The starting design is a 66-residue minibinder that lays three helices against its target, the activator of osmoprotectant transporter ProP.

Target sequence: MKSMNTSTTTQPEAVEPATAAAAPTAAPTPRALLKQLQTQFPAFRDFLPLSIGIDKQLLAVMPELDRKTMRTALGIHTGSLRYLKVMEKAKVRHNLDGTPGAEVTDTHRAHATEVLKERYKKEAERKKAERDAKAAEEAARVRADKLNQLAAKFSRKG

Starting binder: EEEEEEELSEEEMDERYYEEIMRLMASSPGRRAYKMRKLFSNSEFLIFDAEDLVRLFLEDEEEEEE

Modelled complex:
Amino acid sequence: MKSMNTSTTTQPEAVEPATAAAAPTAAPTPRALLKQLQTQFPAFRDFLPLSIGIDKQLLAVMPELDRKTMRTALGIHTGSLRYLKVMEKAKVRHNLDGTPGAEVTDTHRAHATEVLKERYKKEAERKKAERDAKAAEEAARVRADKLNQLAAKFSRKG
Amino acid sequence: EEEEEEELSEEEMDERYYEEIMRLMASSPGRRAYKMRKLFSNSEFLIFDAEDLVRLFLEDEEEEEE
Repeated sequence: MKSMNTSTTTQPEAVEPATAAAAPTAAPTPRALLKQLQTQFPAFRDFLPLSIGIDKQLLAVMPELDRKTMRTALGIHTGSLRYLKVMEKAKVRHNLDGTPGAEVTDTHRAHATEVLKERYKKEAERKKAERDAKAAEEAARVRADKLNQLAAKFSRKG
Repeated sequence: EEEEEEELSEEEMDERYYEEIMRLMASSPGRRAYKMRKLFSNSEFLIFDAEDLVRLFLEDEEEEEE
């Protein structure tokens, strides 16, 4: 009996067909999945405030979604500046089909403001550092050019 | 020119956020779970309870199949 399983070799999948499971067509990237969601669902397309548990609603409609990819796509969407700006003023969350659900609490609106504030602060600090670095680099280049010009002037007399 | 920088800044901010997420996805599971929890808890507090968020990322790690 070469194993009923021989074929086992596990062909019957038992084995770690983890790899075989991975063999499904290539899983979409989180960005590609997010574009699909924004095309298919009004709640994503219009950046409506999303219901808590929207991930479960997605799995009910698209049970084949890879959970990791889906969660990443949701994180990208809900962390975008546009979504955060909507949440600052949001009053009602929406289900996947666009119907209203629970209310947005004052705590969640305040949190959205805090996150936005931190994002802009961080970006301002980064932009300042970038400009300072570029200015220093340009100043160094200008100085080097001056030295080269002086050196060229002297090359004639040595 | 400044107006252009302002618009670019927001788009760059979103792109940088995306890149950070993708870098974390490529890192080791423990570091990924910690960093993603911090990164997402600030924003997905808007769509997940904290408990759900922790559970979601723990499920990802657990996926390494026991």

The binder's first helix rests on target Ile76 and Leu81, its second sets Leu46 and Ile47 against a largely nonpolar surface, and its third offers acidic side chains to target Lys56, Arg67 and Arg71. All structures and binding effects here are computed, and experiments would be needed to confirm them. Swapped residues always belong to the binder, and the partners they touch to the target.

The first variant changes Ser41 to Tyr and Phe45 to Asp. Ser41 has no lasting partner, while Phe45 lies against target His108 and His111. The pair is predicted to be harmless, but is not kept. Tyr41 finds no partner, and Asp45 makes a backbone hydrogen bond to His108, suggesting that the phenyl ring is dispensable.

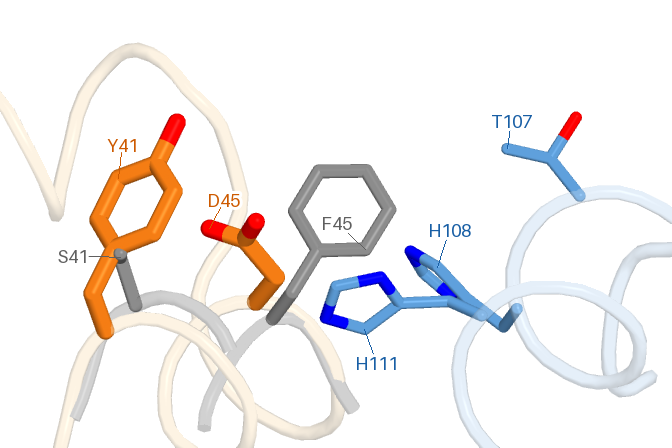
Phe45 to Asp and Ser41 to Tyr near target His108 and His111, with old side chains gray, new ones orange and target residues blue. The close-ups each come from a single predicted structure, whose polar contacts are dashed; some don't hold up in repeat predictions, and the text doesn't count them.

The next combines Met25 to Leu, Phe45 to Ala and Asp60 to Met. Met25 grazes target Thr72, Phe45 meets the two histidines, and Asp60 forms a salt bridge with Arg71. The variant scores level with the start, which stays. Leu25 settles against Thr72, while Ala45 and Met60 only brush the old partners, so the lost contacts may be minor or offset.

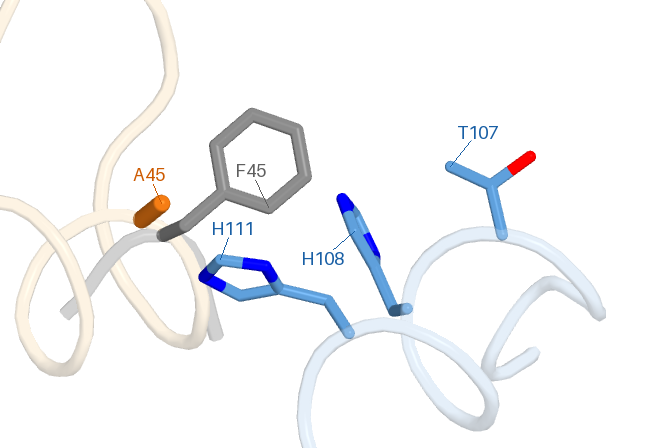
Phe45 to Ala beside target Thr107, His108 and His111.

Glu1 to Ser and Glu3 to Leu alter two residues with no persistent target contact. These swaps are predicted to stabilize the complex, giving the best design so far. Neither new residue engages the target, so contacts do not explain the gain.

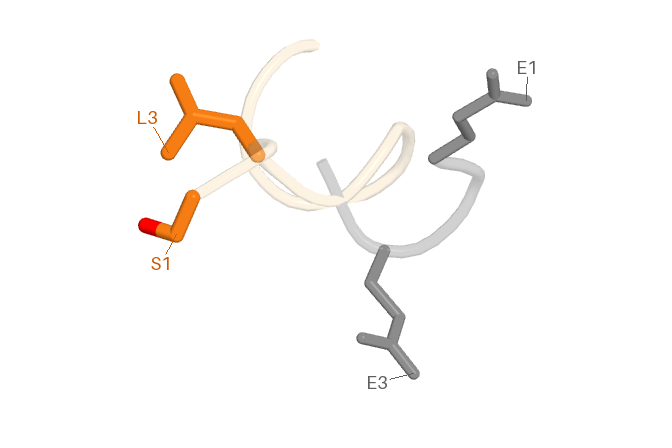
Glu1 to Ser and Glu3 to Leu, with the old binder overlaid on the new pose.

Asp14 to Lys comes with Glu63 to Trp. Asp14 sits against target Ser80 and Leu81, hydrogen-bonds to the Leu81 backbone and pairs with Arg119; Glu63 skims Lys68. This variant scores far below the best design so far and cannot be placed reliably on the target. Lysine would plausibly repel Arg119, although the bulky tryptophan may contribute.

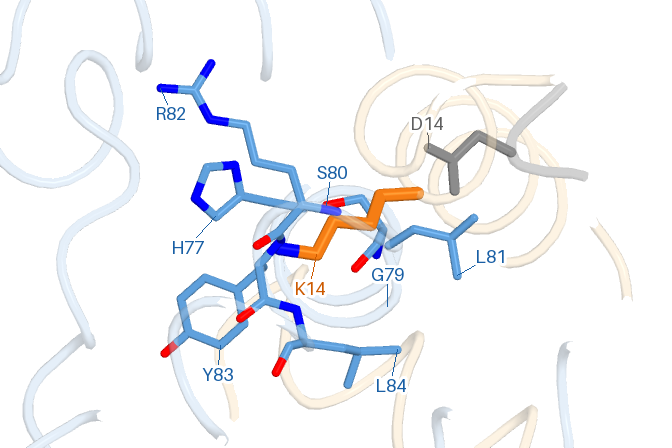
Asp14 to Lys, overlaid on the earlier pose near target Ser80 and Leu81.

Met25 to Leu returns alongside Glu44 to Leu. Met25 lightly touches target Thr72, and Glu44 pairs with Arg71. Predicted stability is essentially unchanged, and neither swap is retained. Leu25 meets target Pro30 and Leu44 meets Leu74, so nonpolar contact may compensate for the lost salt bridges, including that of binder Asp52 with Lys56.

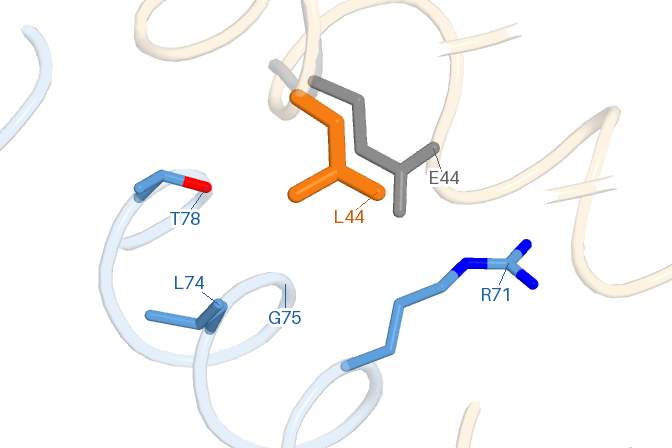
Glu44 to Leu beside target Arg71 and Leu74.

Another variant makes three swaps: Glu19 to Gln, Met22 to Gln and Met25 to Leu. Glu19 has no regular partner, Met22 rests on target Pro30, and Met25 grazes Thr72. Together they are predicted to be helpful and are carried forward. Leu25 takes over Pro30, while Gln22 just reaches Arg31. Since Leu25 brought no gain in earlier combinations, the benefit may depend on the glutamines.

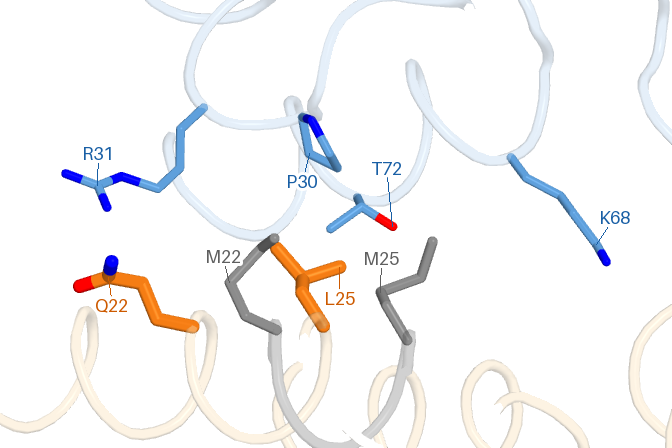
Met25 to Leu and Met22 to Gln near target Pro30, Arg31 and Thr72.

Tyr17 to Glu is paired with Leu25 to Asp. Tyr17 hydrogen-bonds to the backbone of target Gly75 and lies against Ile76, Gly79 and Arg119; Leu25 covers Pro30. The swaps are predicted to destabilize the complex greatly. Glu17 keeps Arg119 and pairs with Lys122, but loses the other contacts, and Asp25 has no partner. Charged groups probably suit these nonpolar spots poorly, because burying them means stripping away water.

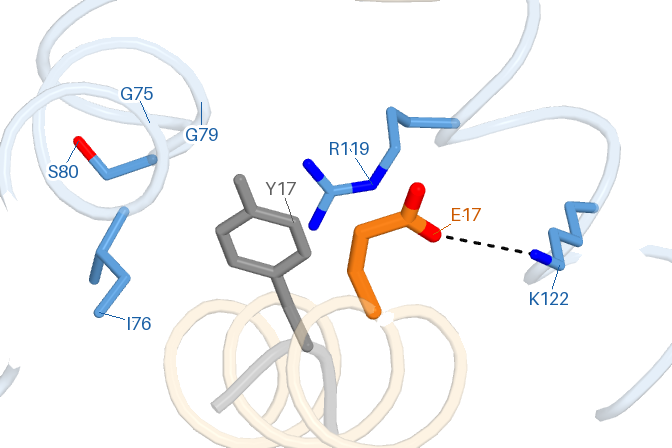
Tyr17 to Glu among target Gly75, Ile76, Arg119 and Lys122.

Next come Leu39 to Gln and Glu63 to Asp. Leu39 makes no sustained target contact, whereas Glu63 now forms a salt bridge with Lys68. The result scores below the best design so far. Gln39 remains unengaged and Asp63 hardly reaches Lys68. Aspartate, one carbon shorter, may be too short for the bridge, though losing Leu39 could also affect the binder's fold.

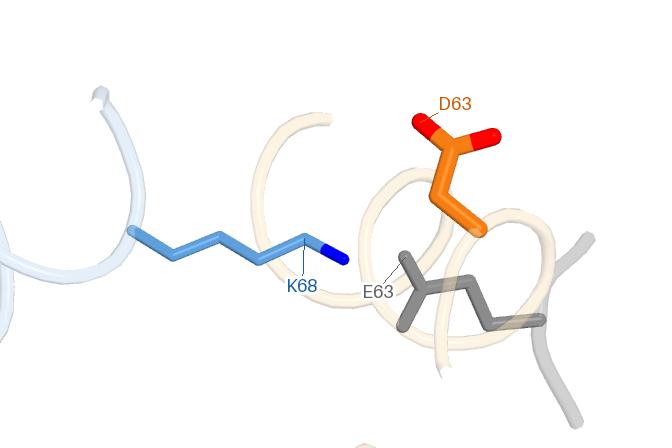
Glu63 to Asp near target Lys68, with the old binder overlaid on the new pose.

Ser43 to Tyr and Phe45 to Ala shift bulk along the second helix. Ser43 touches target Thr78, and Phe45 lies on Thr107, His108 and His111. The variant scores above the best design so far and replaces it. Tyr43 spreads across Thr78, Gly79, Leu84 and Val115 and hydrogen-bonds to Arg119, while Ala45 only skims the histidines. Tyrosine seems well suited, offering a ring for packing and a polar tip, although neither swap is tested alone.

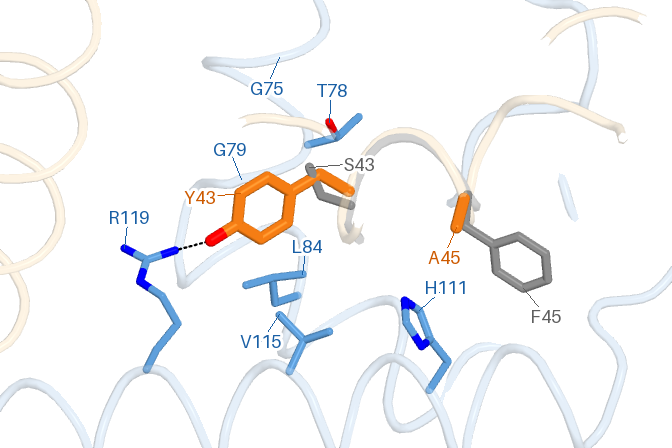
Ser43 to Tyr and Phe45 to Ala with target Thr78, Leu84, His111, Val115 and Arg119.

A single swap, Asp52 to Glu, lengthens a side chain that pairs with target Lys56 and sits near the like-charged Asp55. It is predicted to be very harmful. Glu52 pairs with Arg71 instead, and contacts shift along the binder's other helices. With charge unchanged, the likely cause is the longer reach, toward an arginine that other binder acids already serve.

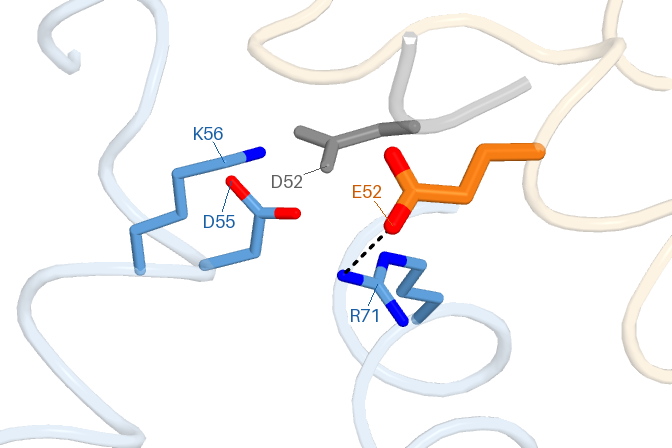
Asp52 to Glu near target Asp55, Lys56 and Arg71, with the old binder overlaid on the new pose.

Asp14 to Ile, Leu46 to Pro and Asp49 to Glu are tried together. Asp14 holds target Leu81 and Arg119, and Asp49 touches Ile52. Leu46 nestles against Met87, His108 and His111, with a backbone hydrogen bond to Arg93. Severe destabilization is predicted, and no dependable binding arrangement emerges. Isoleucine cannot reproduce aspartate's polar bonds, and proline may distort the helix; either could be responsible.

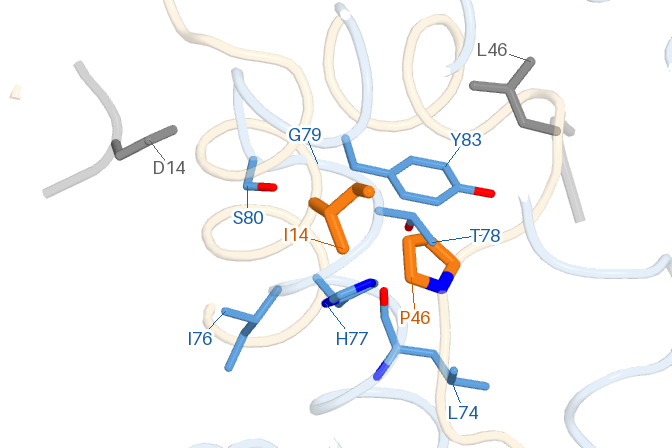
Leu46 to Pro and Asp14 to Ile, overlaid on the earlier pose near target Thr78, Ser80 and Tyr83.

The following variant carries Ile47 to Glu, Phe48 to Leu and Arg55 to Met. Ile47 contacts target Leu74 and Thr78 and shares a backbone hydrogen bond with Gly53. Phe48 leans on target Asp55, with which binder Arg55 forms a salt bridge. The set scores far below the best design so far, and its position on the target is uncertain. A charge on the nonpolar patch is a plausible cause, as is the missing bridge.

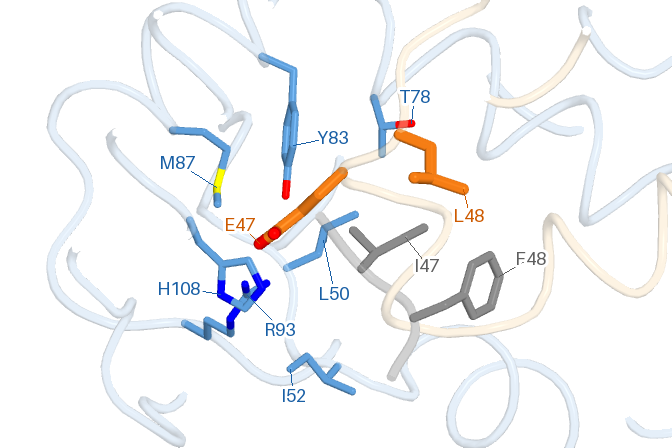
Ile47 to Glu and Phe48 to Leu, overlaid on the earlier pose near target Leu50, Ile52 and Thr78.

Asp14 to Gly and Arg55 to Pro replace, respectively, the partner of target Leu81 and Arg119 and the partner of target Asp55. They are predicted to be highly harmful, leaving no trustworthy model of the complex. Both salt bridges would be lost, and glycine and proline each tend to weaken helices.

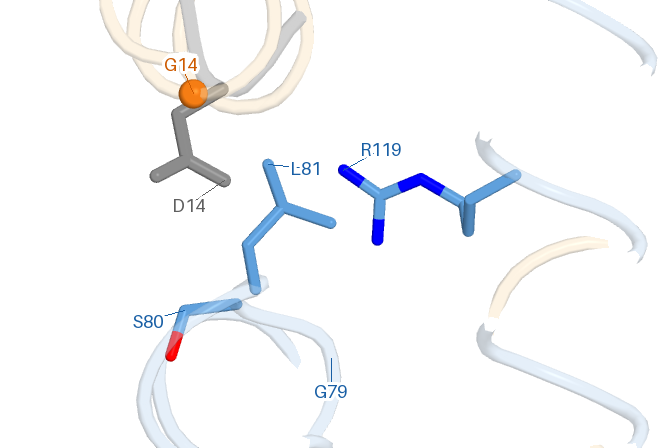
Asp14 to Gly beside target Ser80, Leu81 and Arg119.

Glu64 to Asp shortens a third-helix residue that has no consistent target partner. The swap is predicted to stabilize the complex and joins the best design so far. Asp64 has no partner either, so the contacts leave this result unexplained.

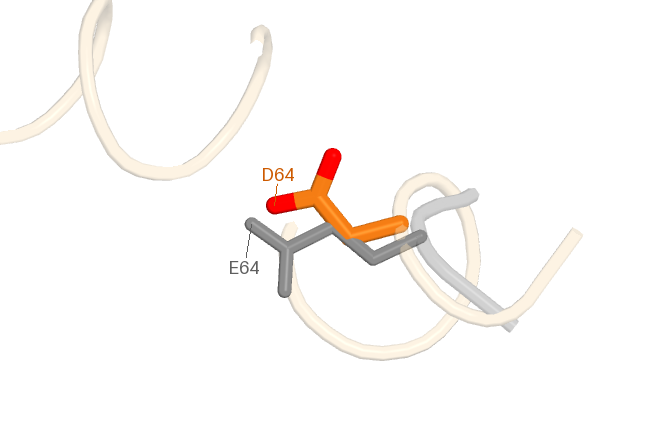
Glu64 to Asp, with no target residue close enough to draw.

Tyr43 to Ala is combined with Asp60 to Met. Tyr43 covers target Thr78, Gly79, Leu84 and Val115 and bonds to Arg119, while Asp60 pairs with Arg71. A large loss of stability is predicted. Both replacements make only glancing contact. Met60 was tolerated in an earlier combination, which hints that the missing ring matters, without isolating its effect.

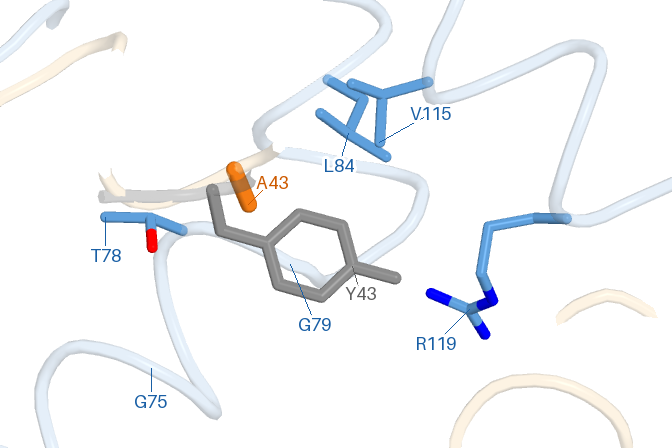
Tyr43 to Ala among target Thr78, Gly79, Leu84, Val115 and Arg119.

Tyr43 to Leu and Glu44 to Arg change that same tyrosine and its neighbor, which pairs with target Arg71. The variant scores far below the best design so far. Leu43 retains only Gly79, Arg44 scarcely meets Arg71, and binder Leu46 loses Met87 and His108. Leucine probably cannot match tyrosine's reach, and the charge reversal may add repulsion.

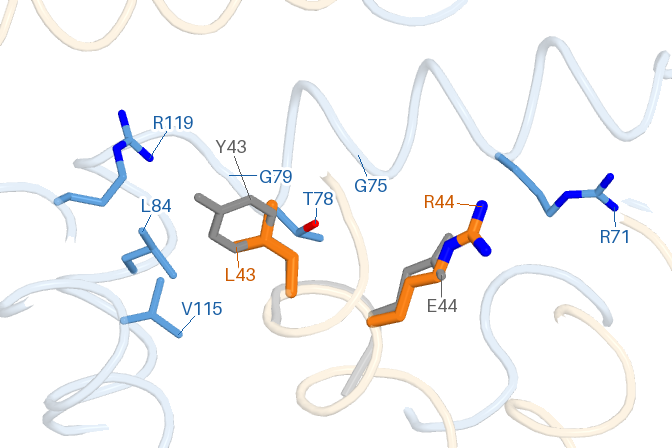
Tyr43 to Leu and Glu44 to Arg near target Arg71, Gly79 and Val115.

Asp14 to Val accompanies Leu25 to Arg. Asp14 engages target Ser80, Leu81 and Arg119, while Leu25 now just brushes Pro30 and Thr72. The pair is predicted to destabilize the complex strongly, and the binder has no credible placement. Valine lacks the carboxylate, a loss that may hurt every variant at position 14, though Arg25 could also fit poorly.

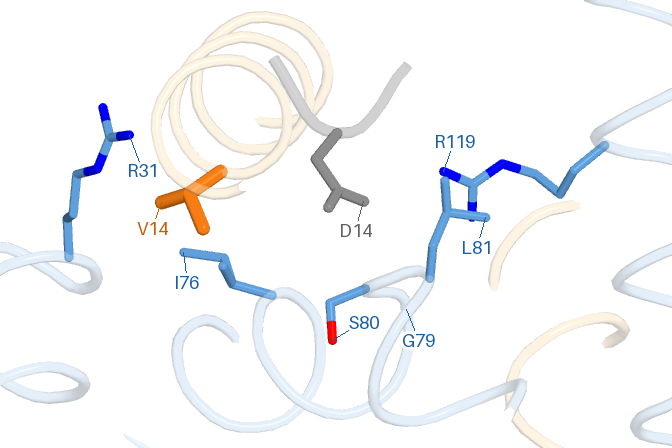
Asp14 to Val, overlaid on the earlier pose near target Ser80, Leu81 and Arg119.

The best design overall carries Glu1 to Ser, Glu3 to Leu, Glu19 to Gln, Met22 to Gln, Met25 to Leu, Ser43 to Tyr, Phe45 to Ala and Glu64 to Asp. It scores far above the start, and its interface is predicted with confidence.

Final binder: SELEEEELSEEEMDERYYQEIQRLLASSPGRRAYKMRKLFSNYEALIFDAEDLVRLFLEDEEEDEE

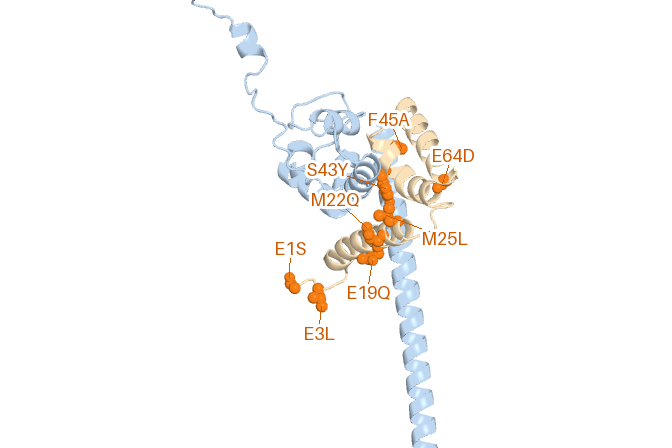
The final complex, with the target pale blue, the binder pale orange and side chains that differ from the start as orange spheres.

Against this target, the predictions favor aromatic and nonpolar side chains at the center of the interface: binder Tyr17 on target Gly75 and Ile76, Tyr43 reaching from Thr78 to Arg119, Leu46 against Met87 and the histidines, and Ile47 on Leu74. Binder position 45 can be small, and position 25 accommodates leucine. Around this center they favor acids of suitable length, with binder Asp14 at target Leu81 and Arg119, Asp52 at Lys56 and Glu63 at Lys68. The bridges from binder Glu44 and Asp60 to Arg71 each appear more negotiable.

The predictions disfavor charges on the nonpolar patches, smaller replacements for either interface tyrosine tested, proline in the helices, loss of the Asp14 carboxylate and lengthening of Asp52. Of these cautions, only the last rests on a single swap; the others are inferred from combinations.